Nanobody recognition of a PilZ domain-containing protein

A phenylalanine in a loop near the end of the target chain is the most distinctive residue of this site, and several side chains of the starting nanobody gather around its ring. The target is a PilZ domain-containing protein from Shewanellaceae, possibly one domain of a longer chain. All structures and binding outcomes here come from computational prediction, and none has been measured.

Target sequence: MPTTEKRRSTRIELDYLKVQLEWTDDNGLPRHQIVSCMDISQIGIRFECPFPFSLGSYVCITFNPGTDIAISVTGQVCRCATQALDTFHVALQINLEDAPQDFGEMN

Starting nanobody: QVQLQESGGGLVQAGGSLRLSCAASGSNFRIFLMGWYRQAPGKQRELVAVILGRKTAYADSVKGRFTISRDNAKNTVYLQMDSLRPEDTAVYYCNALVSSGRLAEYWGQGTQVTVSS

Co-folded model of the target and the binder:
Amino acid sequence: MPTTEKRRSTRIELDYLKVQLEWTDDNGLPRHQIVSCMDISQIGIRFECPFPFSLGSYVCITFNPGTDIAISVTGQVCRCATQALDTFHVALQINLEDAPQDFGEMN
Amino acid sequence: QVQLQESGGGLVQAGGSLRLSCAASGSNFRIFLMGWYRQAPGKQRELVAVILGRKTAYADSVKGRFTISRDNAKNTVYLQMDSLRPEDTAVYYCNALVSSGRLAEYWGQGTQVTVSS
Repeated sequence: MPTTEKRRSTRIELDYLKVQLEWTDDNGLPRHQIVSCMDISQIGIRFECPFPFSLGSYVCITFNPGTDIAISVTGQVCRCATQALDTFHVALQINLEDAPQDFGEMN
Repeated sequence: QVQLQESGGGLVQAGGSLRLSCAASGSNFRIFLMGWYRQAPGKQRELVAVILGRKTAYADSVKGRFTISRDNAKNTVYLQMDSLRPEDTAVYYCNALVSSGRLAEYWGQGTQVTVSS
């Protein structure tokens, strides 16, 4: 192990990030579900879940669910694509105030 | 490649204050969620504070004493630590959830904070 690179950051690739969804279904009932976050972009969050969402639905996503440092954003479903039986990729458009910040030099 | 560099650690007396900084550098990346973790000797690493856009959250043990903030112009996140206690003694790590085509978690090397009684 070389020790001369003390300032290099450790990178851990995430194949699977658990987040909690909360929403109100078409019958007005509160719902919640743990799902896998697949990607995060400047304007949206993509996740995989076992059921579809209607376009325009509001969904609250919580990171670090079940902890005292849980943190949430709300988005509106802008895309829902069937991937396989009981597998859907859903995209939420989130508020610009909550959007990821580009850091570093953009090329 | 993203680099996270912590600074601002040191030795301080109980009741004192320190400000930690975490500077992010690299190219073609987005940072979504940034936070501070700490690890005391013999203990598990624990999450201390997180920032997501304008939203913040804190572990109960530091609420009211620690403040996380960010300066987008400097690509830097801060942890202002006030009313420090000996139990705050730990190595503090900056952590970022980064998207550059795939999700990845980046960790800094850590900075030691020691609070003497």

Residues are numbered sequentially along each chain, without an antibody numbering scheme. The phenylalanine is target F103. Elsewhere, the binder's CDR3 and adjoining framework pair with the target backbone at T10, I12 and L14, while CDR1 and CDR2 cover a hydrophobic surface formed by target I40, I45, F63, I71 and V73. Every mutation is made in the binder, and each design is compared with the reference, the best design up to that point.

1. Y58L replaces a CDR2 tyrosine that only grazes target D68 and I69. The design is expected to be a stronger binder and becomes the reference. Leucine grazes the same residues, so the contacts do not explain the gain.

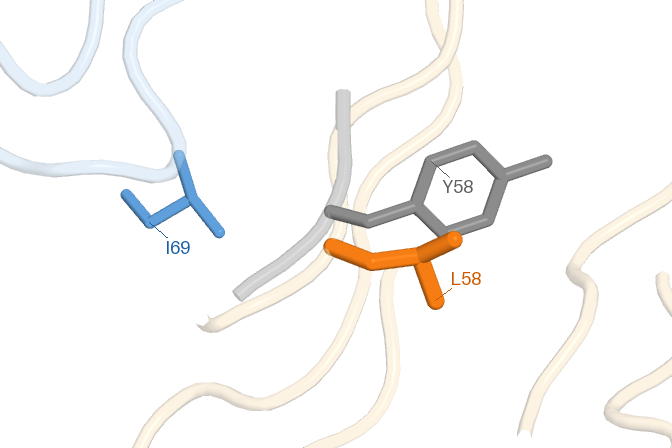
Y58L beside target I69, with the old side chain in gray, the new one in orange and target residues in blue. Only one of the repeated predictions is pictured each time, with dashes for its possible hydrogen bonds; the description keeps to bonds found in a majority of the models.

2. S99G removes a CDR3 side chain that hydrogen-bonds to the backbone of target I40. A stronger binder is expected, and the glycine is carried forward. It scarcely meets I40, but the backbone of binder G101 now bonds to target D39. Glycine's flexibility may let the loop settle more comfortably.

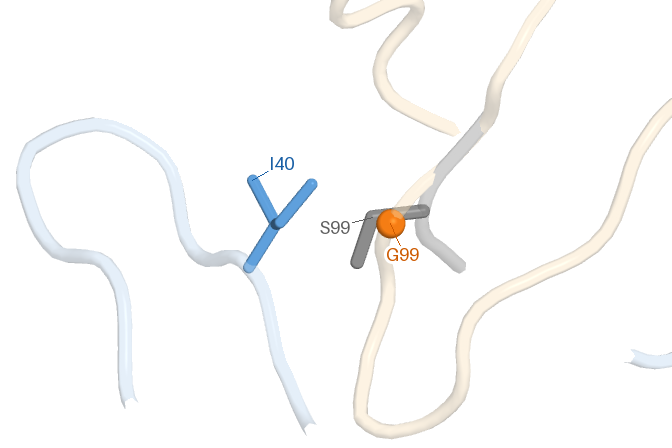
S99G beside target I40.

3. E105D shortens a CDR3 glutamate that pairs backbone to backbone with target I12 and rests against L14. The design is expected to be a comparable binder, so the reference stands. Aspartate keeps the pairing but loses the L14 contact, and the salt bridge from binder K55 to target D98 also disappears. The main chain probably does most of the work at this position.

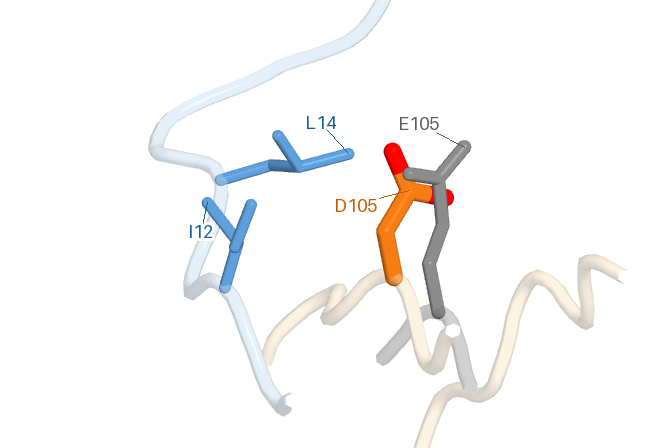
E105D with target I12 and L14.

4. L52F enlarges a CDR2 leucine lying against target I71 and V73. Expected binding is about the same, and leucine stays. The ring meets target F63, V73 and P100, while binder F32 trades its contact with target F63 for one with S41. Hydrophobic contact seems to be redistributed without net benefit.

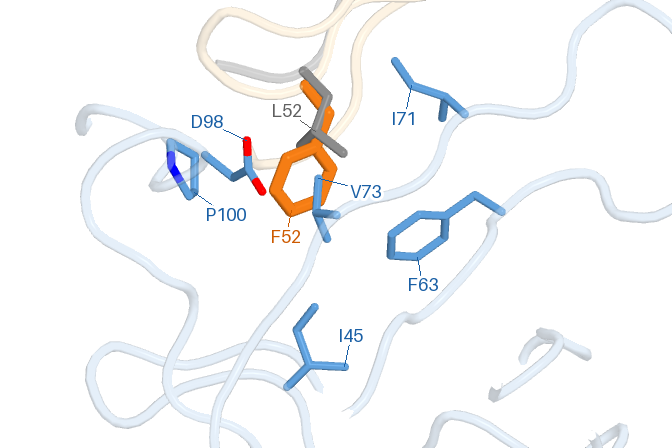
L52F among target I45, F63, I71, V73, D98 and P100.

5. T56A trims a CDR2 threonine that brushes target I71. This design is expected to be an equivalent binder and is not kept. Alanine is just as peripheral, and the loss of the binder's F32 contact with target P100 and K55 bridge to target D98 carries no evident cost.

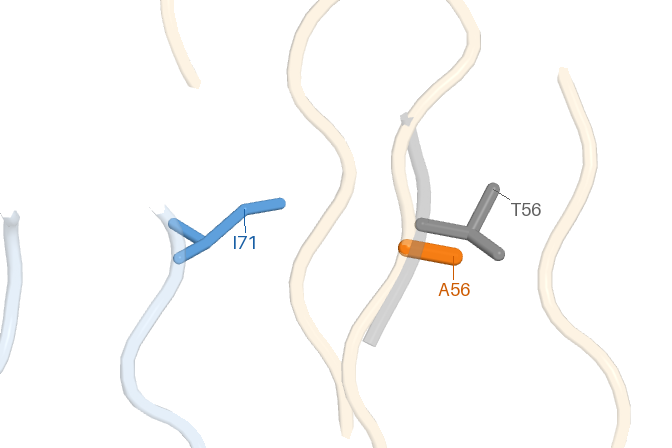
T56A beside target I71.

6. F32L alters the CDR1 residue seated against target I40, I45, F63 and P100. Neither a stronger nor a weaker binder is expected, and the reference is unchanged. Leucine retains all but P100, although the binder's K55 salt bridge and G101 hydrogen bond lapse. A sizeable nonpolar group appears sufficient here, aromatic or not.

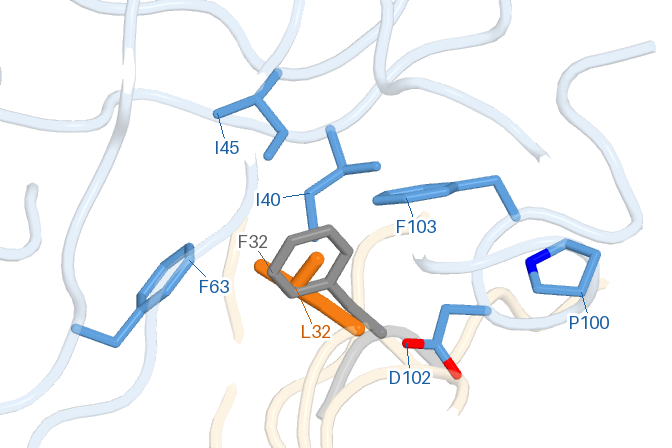
F32L with target I40, I45, F63, P100, D102 and F103.

7. R54E reverses the charge of a CDR2 arginine that, in the reference, makes only glancing contact with target E97. The design is expected to be a weaker binder and is set aside. The glutamate finds no stable partner, and the nanobody adopts a different pose. Repulsion from the acidic target pair E97 and D98 is a plausible cause.

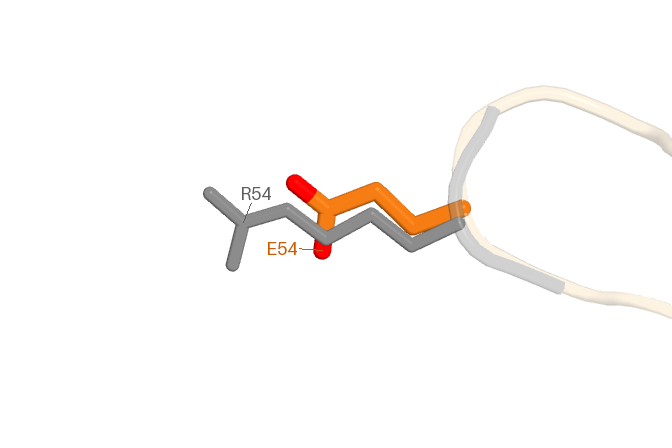
R54E, with the old binder laid onto the new pose and no target residue close enough to draw.

8. K55L replaces a CDR2 lysine that lies along target I71, hydrogen-bonds to the backbone of S72 and forms a salt bridge with D98. A much weaker binder is expected, so lysine stays. The complex can no longer be modelled with confidence. Leucine could offer nonpolar contact, but it lacks the reach and the charged tip that presumably secure this region.

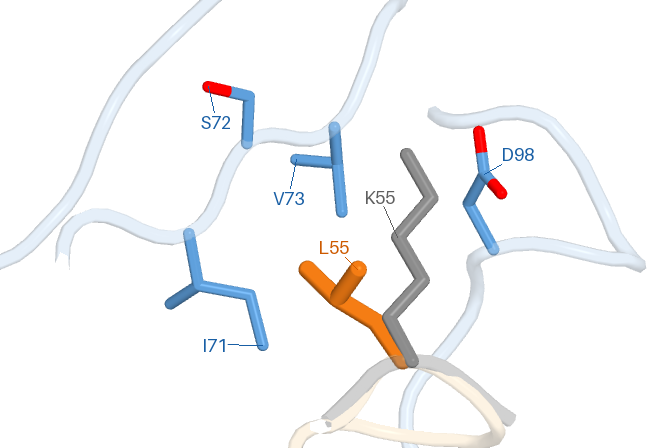
K55L laid onto the earlier design's pose, with target I71, S72, V73 and D98.

9. E105W puts tryptophan in place of the glutamate that pairs with target I12 and touches L14. The design is expected to be a far weaker binder and is dropped. No reliable pose emerges. Since aspartate is tolerated, either the indole's bulk or the loss of negative charge may upset the strand pairing.

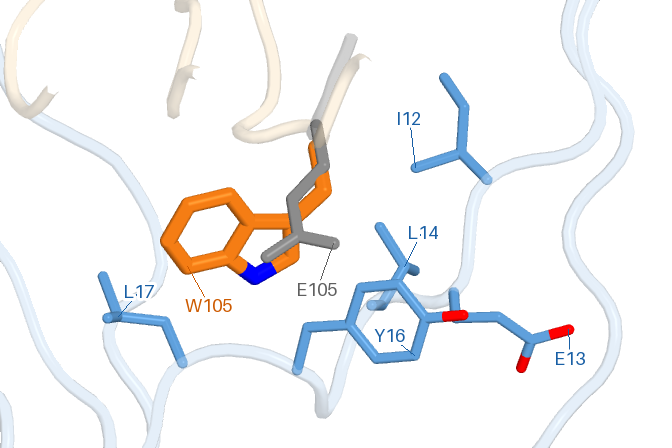
E105W with target I12, E13, L14, Y16 and L17.

10. L103Q changes a CDR3 leucine that pairs with the backbone of target L14 and nestles among L14, C37, M38, D39 and I40. A much weaker binder is expected, and leucine is retained. Glutamine still touches L14 and D39 and bonds to the backbone of C37 and M38, but the L14 pairing, the I40 contact and binder G101's bond to target D39 are lost. The new hydrogen bonds probably cannot repay the cost of burying an amide in a largely nonpolar pocket.

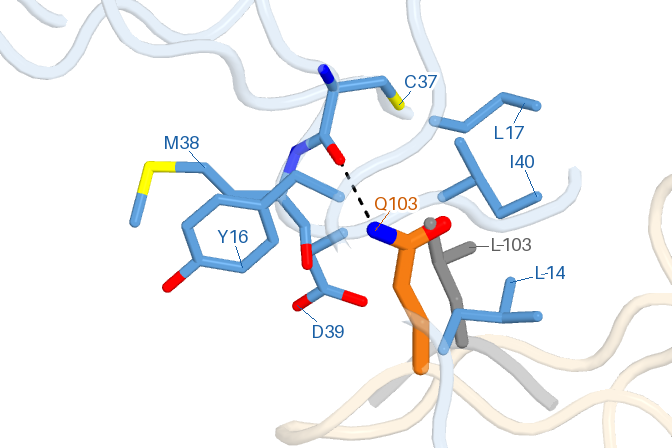
L103Q among target L14, Y16, L17, C37, M38, D39 and I40.

11. G53T adds a side chain to a CDR2 glycine on the fringe of target A99 and P100. The design is expected to be a similar binder, leaving the reference in place. Threonine fits against P100, apparently to little advantage.

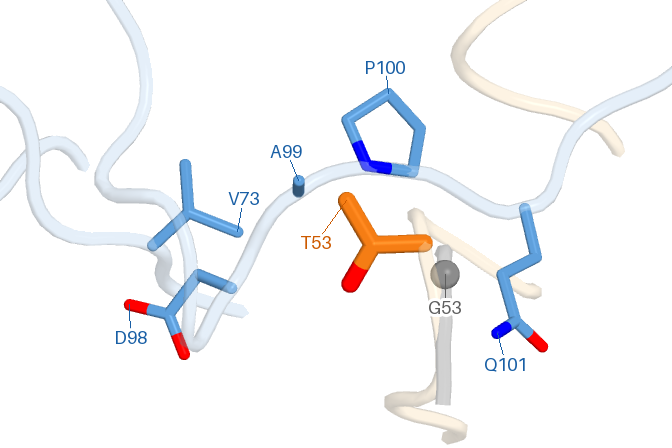
G53T with target V73, D98, A99, P100 and Q101.

12. G99N revisits the CDR3 glycine that lightly touches target I40. A weaker binder is expected, and glycine remains. Asparagine leans on I40 and hydrogen-bonds to its backbone and to target D39, while binder G101 loses its own bond to D39. Serine and asparagine both make more direct contact than glycine yet fare worse, suggesting that a side chain here hinders the loop's preferred shape.

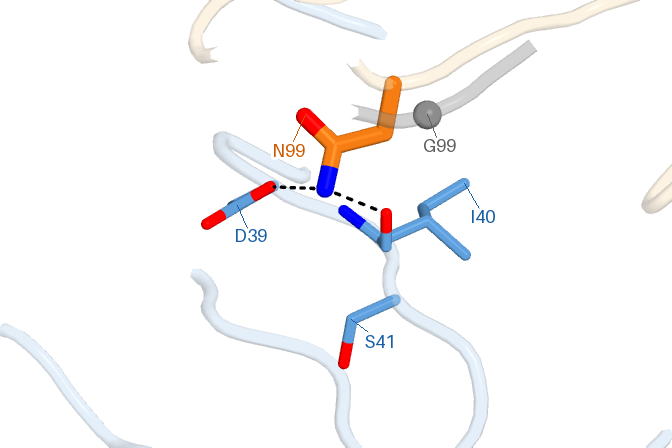
G99N with target D39, I40 and S41.

13. R102F replaces a CDR3 arginine that forms a salt bridge with target D15 in the reference. The design is expected to be an equally strong binder and is not adopted. Phenylalanine lies against target R11, which binder A104 ceases to touch. The salt bridge seems dispensable, or else the new contact offsets its loss.

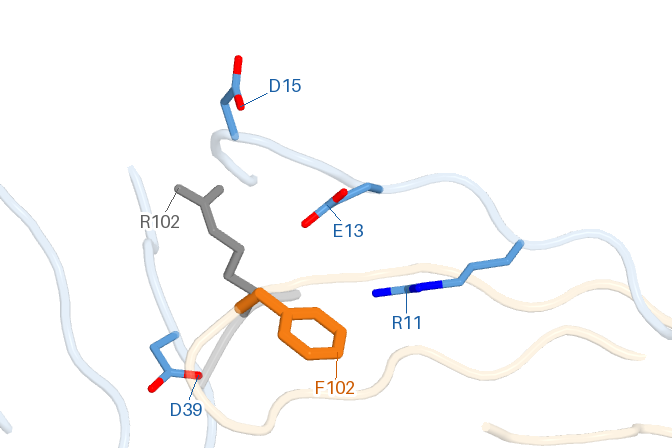
R102F with target R11, E13, D15 and D39.

14. K55Q substitutes a neutral amide for the lysine that engages target I71, S72 and D98. This design is expected to be a far weaker binder, and the reference holds. As with leucine, no dependable pose is found, so polarity alone seems insufficient. Designs 3, 5 and 6 lose the D98 bridge without penalty, which points to lysine's combination of length, charge and backbone bonding more than to that single ion pair.

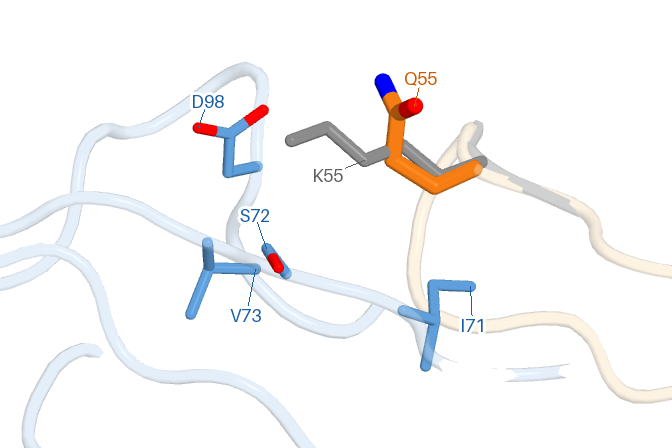
K55Q laid onto the earlier design's pose, with target I71, S72, V73 and D98.

15. L33M changes a CDR1 leucine that just skims target F63 and I71. The design is expected to be a stronger binder and becomes the reference. Methionine makes firm contact with F63, probably because its longer, unbranched chain can reach the ring.

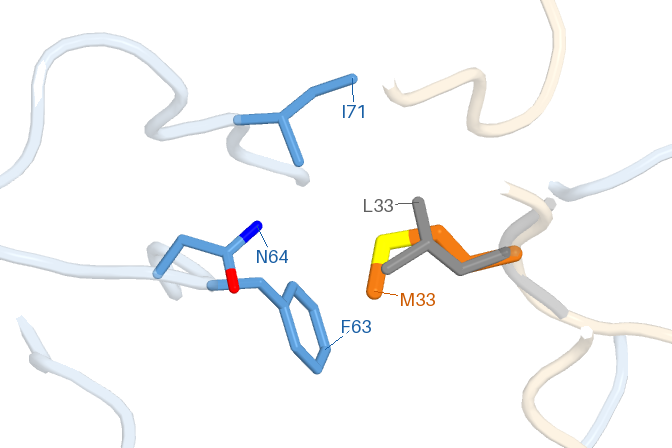
L33M with target F63, N64 and I71.

16. N28T replaces a CDR1 asparagine that has no persistent target contact in the reference. A stronger binder is expected, and the mutation is kept. Threonine settles against target F103, and the backbones of binder F29 and N72 gain hydrogen bonds to target Q42 and G104, respectively. Binder F29 leaves target G104, and binder R30 gives up target Q42 and its salt bridge with D102. The gain may reflect this wider rearrangement as much as the threonine's own contact.

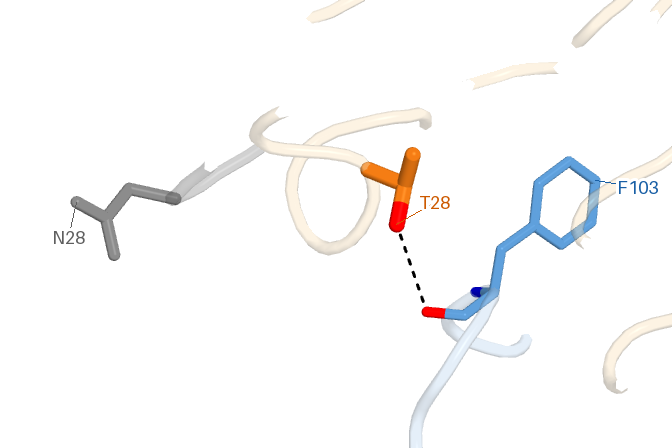
N28T beside target F103, with the old binder laid onto the new pose.

Design 16 is the best overall, combining Y58L, S99G, L33M and N28T. Its interface is modelled with confidence, and it is expected to be a much stronger binder than the starting nanobody.

Final nanobody: QVQLQESGGGLVQAGGSLRLSCAASGSTFRIFMMGWYRQAPGKQRELVAVILGRKTALADSVKGRFTISRDNAKNTVYLQMDSLRPEDTAVYYCNALVGSGRLAEYWGQGTQVTVSS

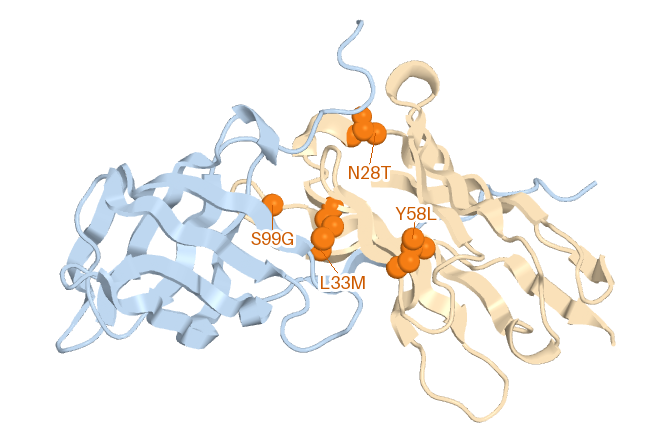
The final complex, with the target in pale blue, the binder in pale orange and side chains that differ from the start as orange spheres.

Against this target, the predictions favor a binder that keeps two anchors: lysine at position 55, reaching across target I71 toward S72 and D98, and leucine at 103, in the pocket beside target L14, M38 and I40. The hydrophobic surface around target F63 suits methionine at binder position 33 and either leucine or phenylalanine at 32 and 52. Target F103 is enclosed by binder T28, I31, M34 and nearby framework residues. Along the paired CDR3 strand, position 105 accepts either acidic side chain, while the preceding loop does best with glycine at 99. Leucine is preferred to tyrosine at 58, for reasons the contacts leave open.

The predictions disfavor neutral replacements at 55, a polar amide at 103, tryptophan at 105, serine or asparagine at 99, and a negative charge at 54, near target E97 and D98. An added contact or hydrogen bond does not by itself make for stronger predicted binding.